Client: My starting design is an 85-residue minibinder: SPELKEKAEELQEQARELMERALWLDFEGDYEEALELYKEAIELLLQALRLETDPWERRYIEHRIEIYMQMAERLKELIEEEAEQ

Its target is the chloroplastic phosphatase IMPL1 from Arabidopsis thaliana: VLSEVSDQTRYPRIGAKTTGTISPAHLLEVVELAAKTGAEVVMEAVNKPRNITYKGLSDLVTDTDKASEAAILEVVKKNFSDHLILGEEGGIIGDSSSDYLWCIDPLDGTTNFAHGYPSFAVSVGVLYRGNPAAASVVEFVGGPMCWNTRTFSATAGGGALCNGQKIHVSKTDAVERALLITGFGYEHDDAWSTNMELFKEFTDVSRGVRRLGAAAVDMCHVALGIAESYWEYRLKPWDMAAGVLIVEEAGGAVTRMDGGKFSVFDRSVLVSNGVLHPKLLERIAPATENLKSKGIDFSLWFKPEDYHTEL

Predicted starting complex, target first:
Amino acid sequence: VLSEVSDQTRYPRIGAKTTGTISPAHLLEVVELAAKTGAEVVMEAVNKPRNITYKGLSDLVTDTDKASEAAILEVVKKNFSDHLILGEEGGIIGDSSSDYLWCIDPLDGTTNFAHGYPSFAVSVGVLYRGNPAAASVVEFVGGPMCWNTRTFSATAGGGALCNGQKIHVSKTDAVERALLITGFGYEHDDAWSTNMELFKEFTDVSRGVRRLGAAAVDMCHVALGIAESYWEYRLKPWDMAAGVLIVEEAGGAVTRMDGGKFSVFDRSVLVSNGVLHPKLLERIAPATENLKSKGIDFSLWFKPEDYHTEL
Amino acid sequence: SPELKEKAEELQEQARELMERALWLDFEGDYEEALELYKEAIELLLQALRLETDPWERRYIEHRIEIYMQMAERLKELIEEEAEQ
């Protein structure tokens, strides 16, 4: 399999051990179809004018987000009527006892979308008993006059693909030669301040740190091998569920920012090409431990009470 | 008609069964056999598309065909690389 050289004993795998009663092929088909169907809605919208009023632009973003979500959910429900959906407030939508929970970001990178900046995506992940089982991210590239997409996908144990081609993380083994990515929320809290300091520190010791504005895209770039790592505090499950599986299946490492075992319901993530993970944690883990000593808990923040997990 | 819709659904299910087998063969490295199953699955979906009249269902089948074609093209390239080694 694609990750045979990965040191699995160093960092626990985060993907599901099985896709359950639904085969990997079936989940892959539906997760990709769902993401592509949402992406059609977004593609139609990228050609609409943006030199309109602020209210008109805000409505465009909101309408696109809602229409993409509806399109994605129609695919999911048509194929799996009893599967559960993770809602925006962290609760479960659905009243079945299904082991499958869908984490959907119908428009990742909304600021970039509003500006026409080519770094946004549709991100669809499905968990089996709390662990990622299948994932697809449709990335928008090119920009005005040249919009295009590419599709990333993965199933647990099945490897990672981009447009049907197997992909692998990079083999870069020195931070000094690494291209890194991070993100920042809008609230300027202690986690934000800590990450600004990490941004400064890593800018000084690497080839650069990008702040691109779309978490799912950032993780796909690590999986593709064109960047070496991505980290961020305070993400939500739908920001992370698809991307983390894609990175892991491309041979990368996934942990919390304190180095602990990652769960989609946590509020921090560090993904990397694996080789660099310990070196990145040398700076990131102490910073994260300092936040924890101030009472900031990043563990299982969004774990829904009514959804059965093996976590 | 109901008969045509039922036939289209049967063709789609057959295509999924072939896809599941093809994906397993692909994983095992049996690329030539996997490629043939991907091609057969695509043909079944093309037949289903010809029978389906609902615009949403037609679009859905078209998306599945695109996905299966990407899988097939990847294997075609891998087989060519192995032949050149």

How does the binder sit?

Consultant: Every structure and outcome here is inferred from computer predictions rather than measured. The binder's third helix makes most of the contacts. Its Arg59 pairs with target Glu40, and its Arg64 and Tyr68 bond to target Glu29. Binder Tyr60 and His63 rest against target Leu33, and binder Ile67 against target Glu32. Toward the ends of that helix, Trp56 meets target Glu74 and Lys78, while Arg74 reaches the target loop around Gly164. The first helix adds a smaller patch around target Ala25.

Client: What is the net effect of I67K on binding?

Consultant: A large predicted loss. Binder Ile67 lies against target Glu32, and with lysine there the complex has no reliable pose. A nearby glutamate might seem to invite a positive charge, but this spot probably needs nonpolar packing against the glutamate's carbon stem.

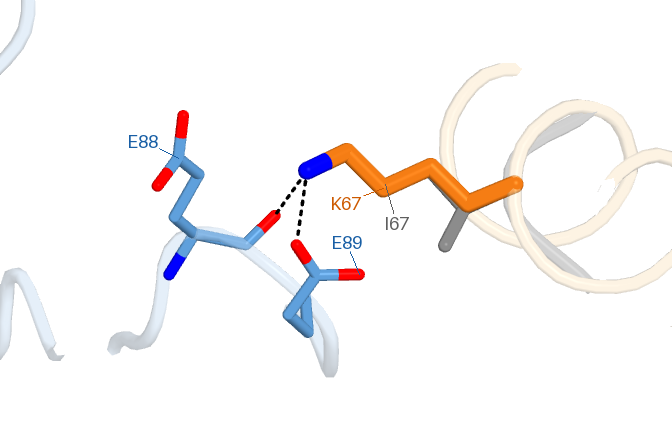
I67K with the old binder overlaid on the new pose, showing the old side chain in gray, the new in orange, and target Glu88 and Glu89 in blue. The close-ups each come from a single predicted structure, whose polar contacts are dashed; the discussion ignores those that don't recur across predictions.

Client: Does R64S make this a better binder?

Consultant: No, it is predicted to be far worse. Binder Arg64 lies along target Glu29 and forms a salt bridge with it. Serine is short and uncharged, which plausibly explains why no dependable docking remains. The starting design is still the current lead.

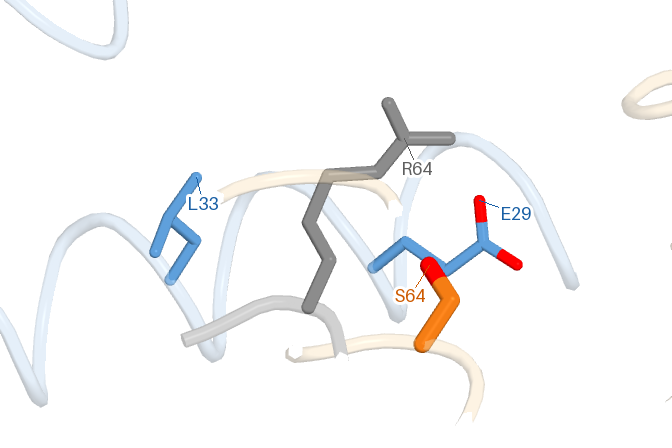
R64S beside target Glu29 and Leu33.

Client: How would you characterise the effect of H63R?

Consultant: Favourable: modelled binding improves. The binder's histidine touches target Leu33 and Lys36. Arginine keeps the Leu33 contact and reaches further, hydrogen-bonding to target Thr37 and forming a salt bridge with target Glu40. Its length and charged tip appear to suit that polar patch. Elsewhere, binder Tyr60 gains packing with target Lys78, while binder Arg64 loses its packing with Glu29. This candidate becomes the current lead.

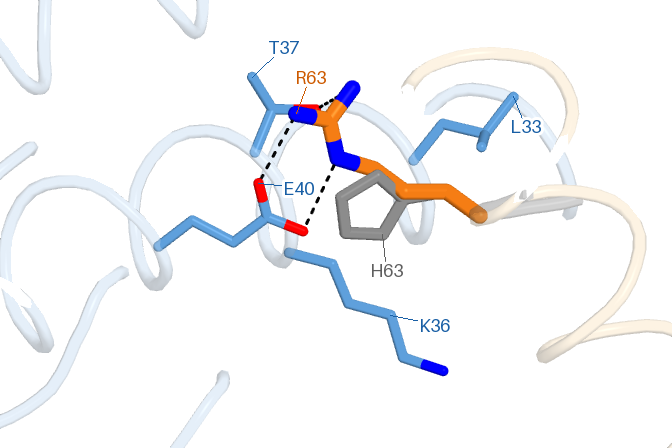
H63R with target Leu33, Lys36, Thr37 and Glu40.

Client: Is I67D+R74H a weaker or stronger partner?

Consultant: Much weaker, the prediction suggests, with no trustworthy pose. In the current lead, binder Ile67 nestles among target Glu32, Leu33 and Lys36, and binder Arg74 bonds to the backbone of target Gly164. Aspartate would remove nonpolar surface and put a negative charge beside Glu32. That makes it a suspect, although this candidate cannot separate the two mutations.

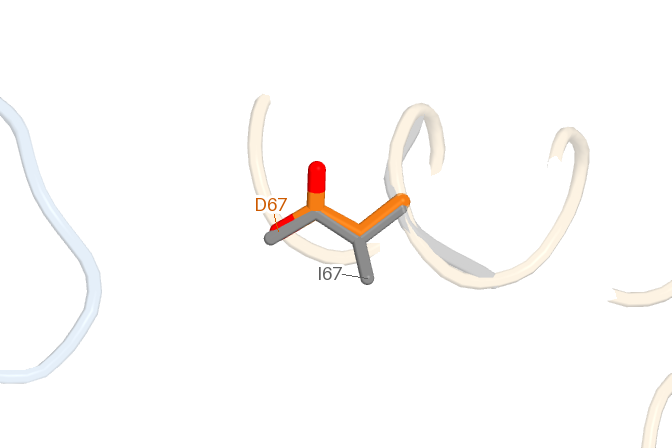
I67D with the old binder overlaid on the new pose and no target residue near enough to draw.

Client: What does Y60W do to binding overall?

Consultant: It brings a large computed loss. Binder Tyr60 fits against target Leu33 and Lys78 and hydrogen-bonds to target Asn79. Tryptophan leaves the binder's placement uncertain, perhaps because it is bulkier and lacks the hydroxyl. One aromatic ring cannot always replace another.

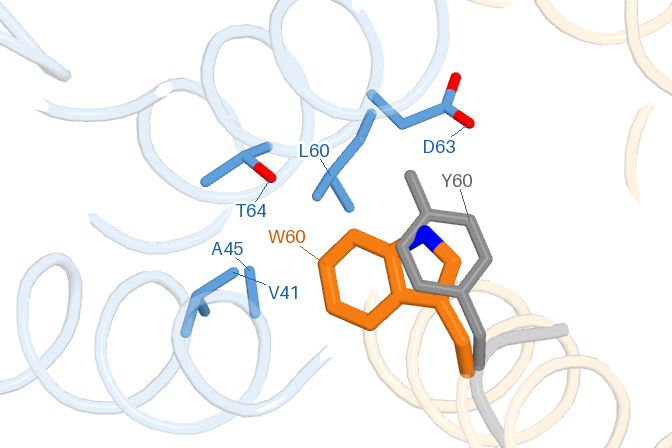
Y60W with the old binder overlaid on the new pose, near target Val41, Ala45, Leu60, Asp63 and Thr64.

Client: Does R63A improve the binder?

Consultant: No, predicted binding is far worse, and no clear pose emerges. Alanine cannot reproduce the arginine's contacts with target Leu33, Thr37 and Glu40. Since histidine supports a pose here, the likely problem is losing both packing and polar reach.

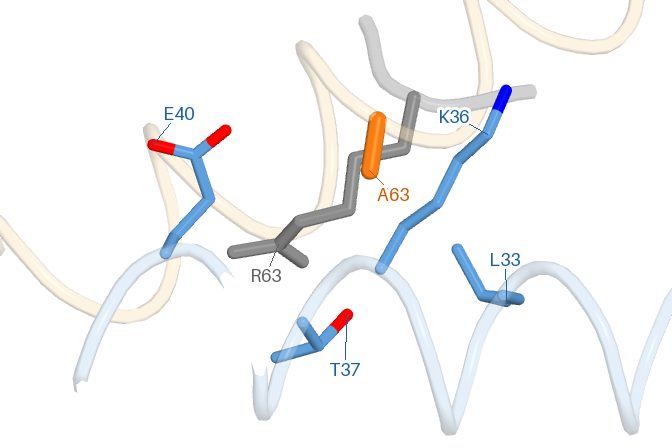
R63A with target Leu33, Lys36, Thr37 and Glu40.

Client: How would you describe the effect of W24R?

Consultant: Strongly unfavourable: modelled binding suffers and the docking becomes unreliable. Binder Trp24, on the first helix, has no consistent target contact in the current lead, so the contacts do not explain this result.

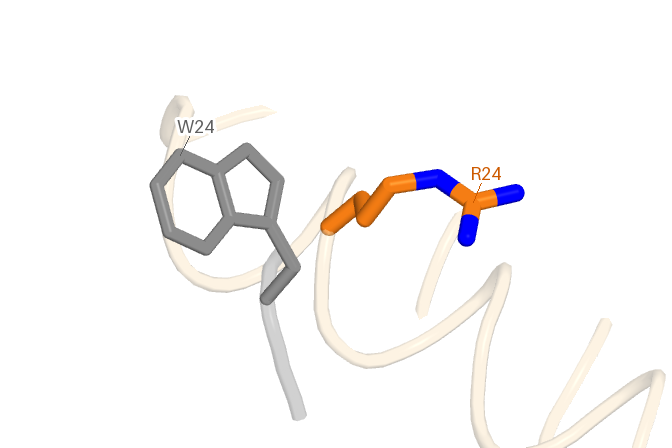
W24R, with no target residue close enough to be shown.

Client: Is the R59H candidate weaker or stronger?

Consultant: Far weaker, by prediction, and without a settled pose. Binder Arg59 forms a salt bridge with target Glu40. Histidine is shorter and mostly neutral, so it probably cannot maintain that pairing. The current lead still carries only H63R.

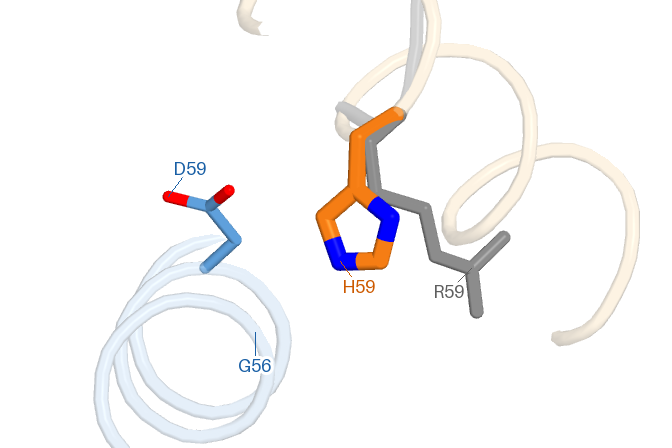
R59H with the old binder overlaid on the new pose, near target Gly56 and Asp59.

Client: What is the net effect of F27R+M71Y?

Consultant: A large gain in predicted binding. On the binder's first helix, Phe27 has no lasting target contact, whereas Arg27 hydrogen-bonds to the backbone of target Gly157. On the third, Met71 only grazes target Glu32 and Leu161. Tyr71 presses against both, touches target Gly164 and hydrogen-bonds to Glu32, so its ring and hydroxyl seem to fill underused space. Binder Arg16 loses a hydrogen bond to target His26. Neither mutation can be credited alone, and both pass into the current lead.

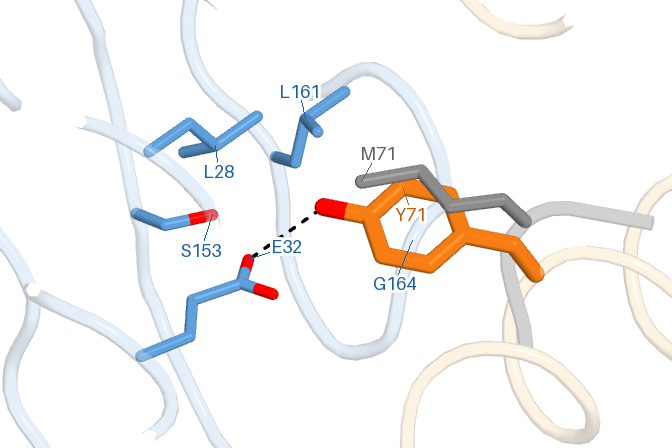
M71Y among target Leu28, Glu32, Ser153, Leu161 and Gly164.

Client: Does W56R make a better binder?

Consultant: No, it is expected to be worse. Binder Trp56 hydrogen-bonds to target Glu74 and lies against both that residue and target Lys78. Arginine offers a salt bridge to Glu74 but loses the packing. The charge pair apparently cannot make up for the broad ring, and Trp56 stays.

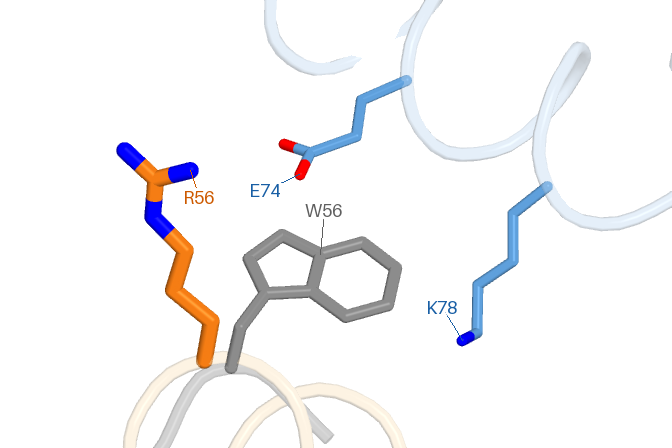
W56R beside target Glu74 and Lys78.

Client: How would you characterise L23Y?

Consultant: Very favourable: computed binding improves greatly. Binder Leu23 touches only target Ala25. Tyrosine spreads across target Pro24, Ala25 and Leu28 and hydrogen-bonds to target Thr155, which suggests a good match for a nonpolar patch with a polar rim. Its neighbours engage too: binder Met19 meets target Ala25 and Glu29, and binder Trp24 meets target Pro24. L23Y joins the current lead.

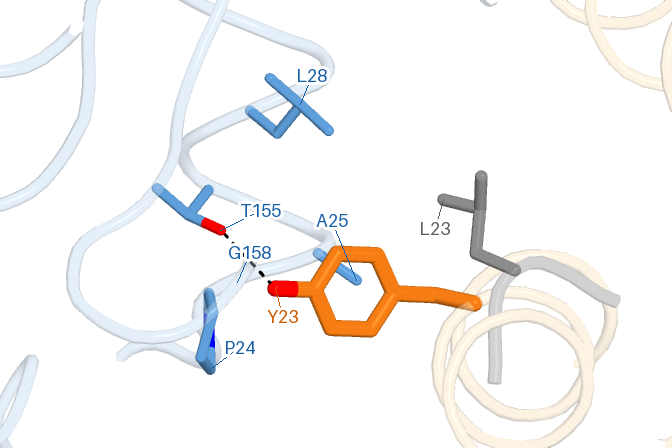
L23Y with target Pro24, Ala25, Leu28, Thr155 and Gly158.

Client: Is R74H by itself a weaker or stronger partner?

Consultant: Apparently neither, as predicted binding is about the same. Binder Arg74 bonds to the backbone of target Asn163 and touches target Gly164, while histidine rests on target Gln165. This loop contact seems tolerant. That adds to the suspicion about I67D in the earlier pair, though the lead has changed since. Arg74 is retained.

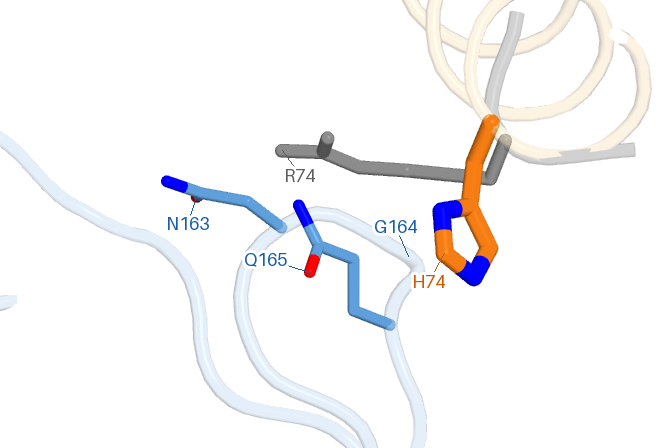
R74H beside target Asn163, Gly164 and Gln165.

Client: What is the net result of Y23W+R63N?

Consultant: Essentially no change in modelled binding. Binder Trp23 still covers target Pro24, Ala25 and Leu28 but lacks the bond to Thr155. Binder Asn63 touches target Leu33 and Lys36 and hydrogen-bonds to Glu40, giving up the salt bridge and the Thr37 contact. Binder Trp24 and Arg27 also pick up contacts with target Val1. Both mutations may be tolerated, or one may offset the other. The current lead stands.

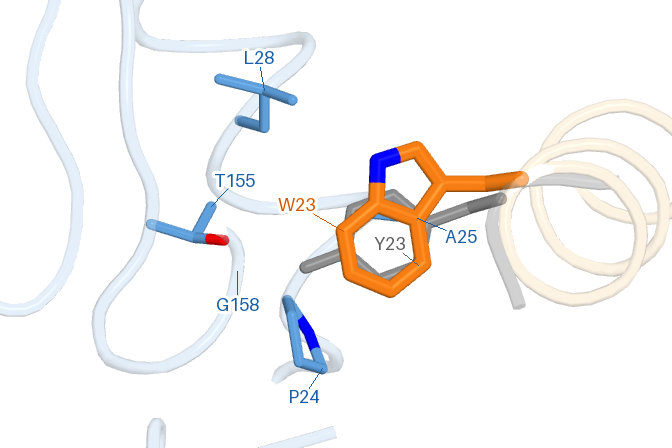
Y23W with target Pro24, Ala25, Leu28, Thr155 and Gly158.

Client: Does Y23V+R74T give a better binder?

Consultant: No, a worse one in the prediction. Binder Val23 reaches only target Ala25, and binder Glu20 and Trp24 lose their packing on that patch. Binder Thr74 bonds to the backbone of target Gly164 and touches Gln165, which also gains a hydrogen bond from binder Glu77. Binder Arg27 shifts its bond from target Gly158 to Thr155. Losing the ring at position 23 is the likelier cause, since position 74 tolerates histidine, but neither mutation is isolated. Neither is kept.

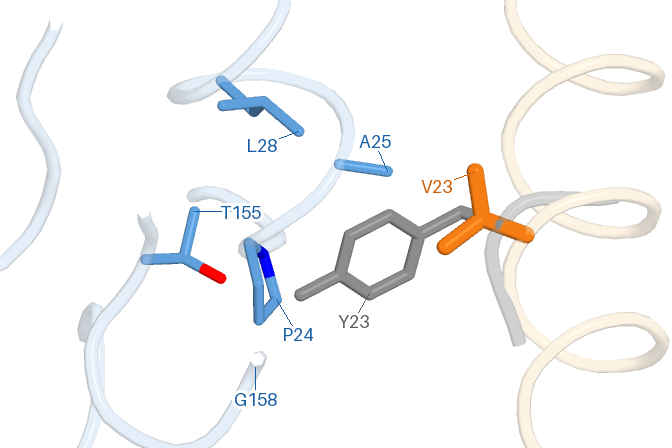
Y23V with target Pro24, Ala25, Leu28, Thr155 and Gly158.

Client: Which design comes out best overall?

Consultant: The one carrying L23Y+F27R+H63R+M71Y. It is predicted to bind far better than the start, and its interface is modelled with confidence. Its sequence is: SPELKEKAEELQEQARELMERAYWLDREGDYEEALELYKEAIELLLQALRLETDPWERRYIERRIEIYMQYAERLKELIEEEAEQ

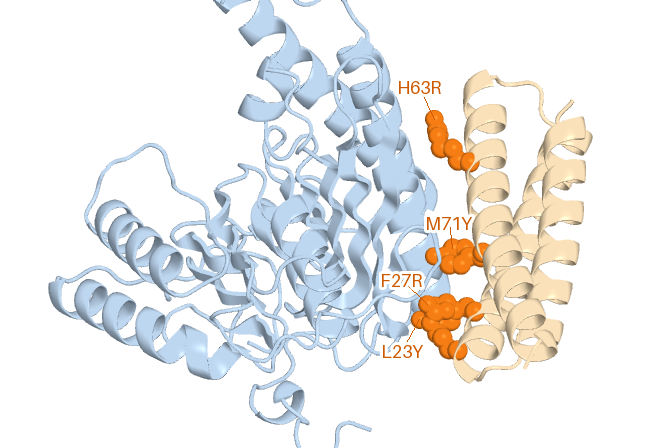
The whole final complex, with the target in pale blue, the binder in pale orange and the side chains that differ from the start as orange spheres.

Client: So what does this target want from a binder?

Consultant: The predictions favour a third helix that meets the target's glutamates with long, positive side chains: binder Arg59 and Arg63 at target Glu40, and binder Arg64 at target Glu29. Asparagine can serve at 63, at least alongside Y23W. Close packing comes from the binder's Trp56, Tyr60 and nonpolar Ile67. On the first helix, they favour a large aromatic at 23 to cover target Pro24, Ala25 and Leu28. Binder Arg27 and Tyr71 are favoured as a pair, while position 74 looks more forgiving.

They argue against very small side chains at binder positions 63 and 64, histidine at 59, a charge at 67, tryptophan at 60, and probably a small residue at 23. They also disfavour exchanging Trp24 or Trp56 for arginine, even where, as at 56, the exchange creates a salt bridge.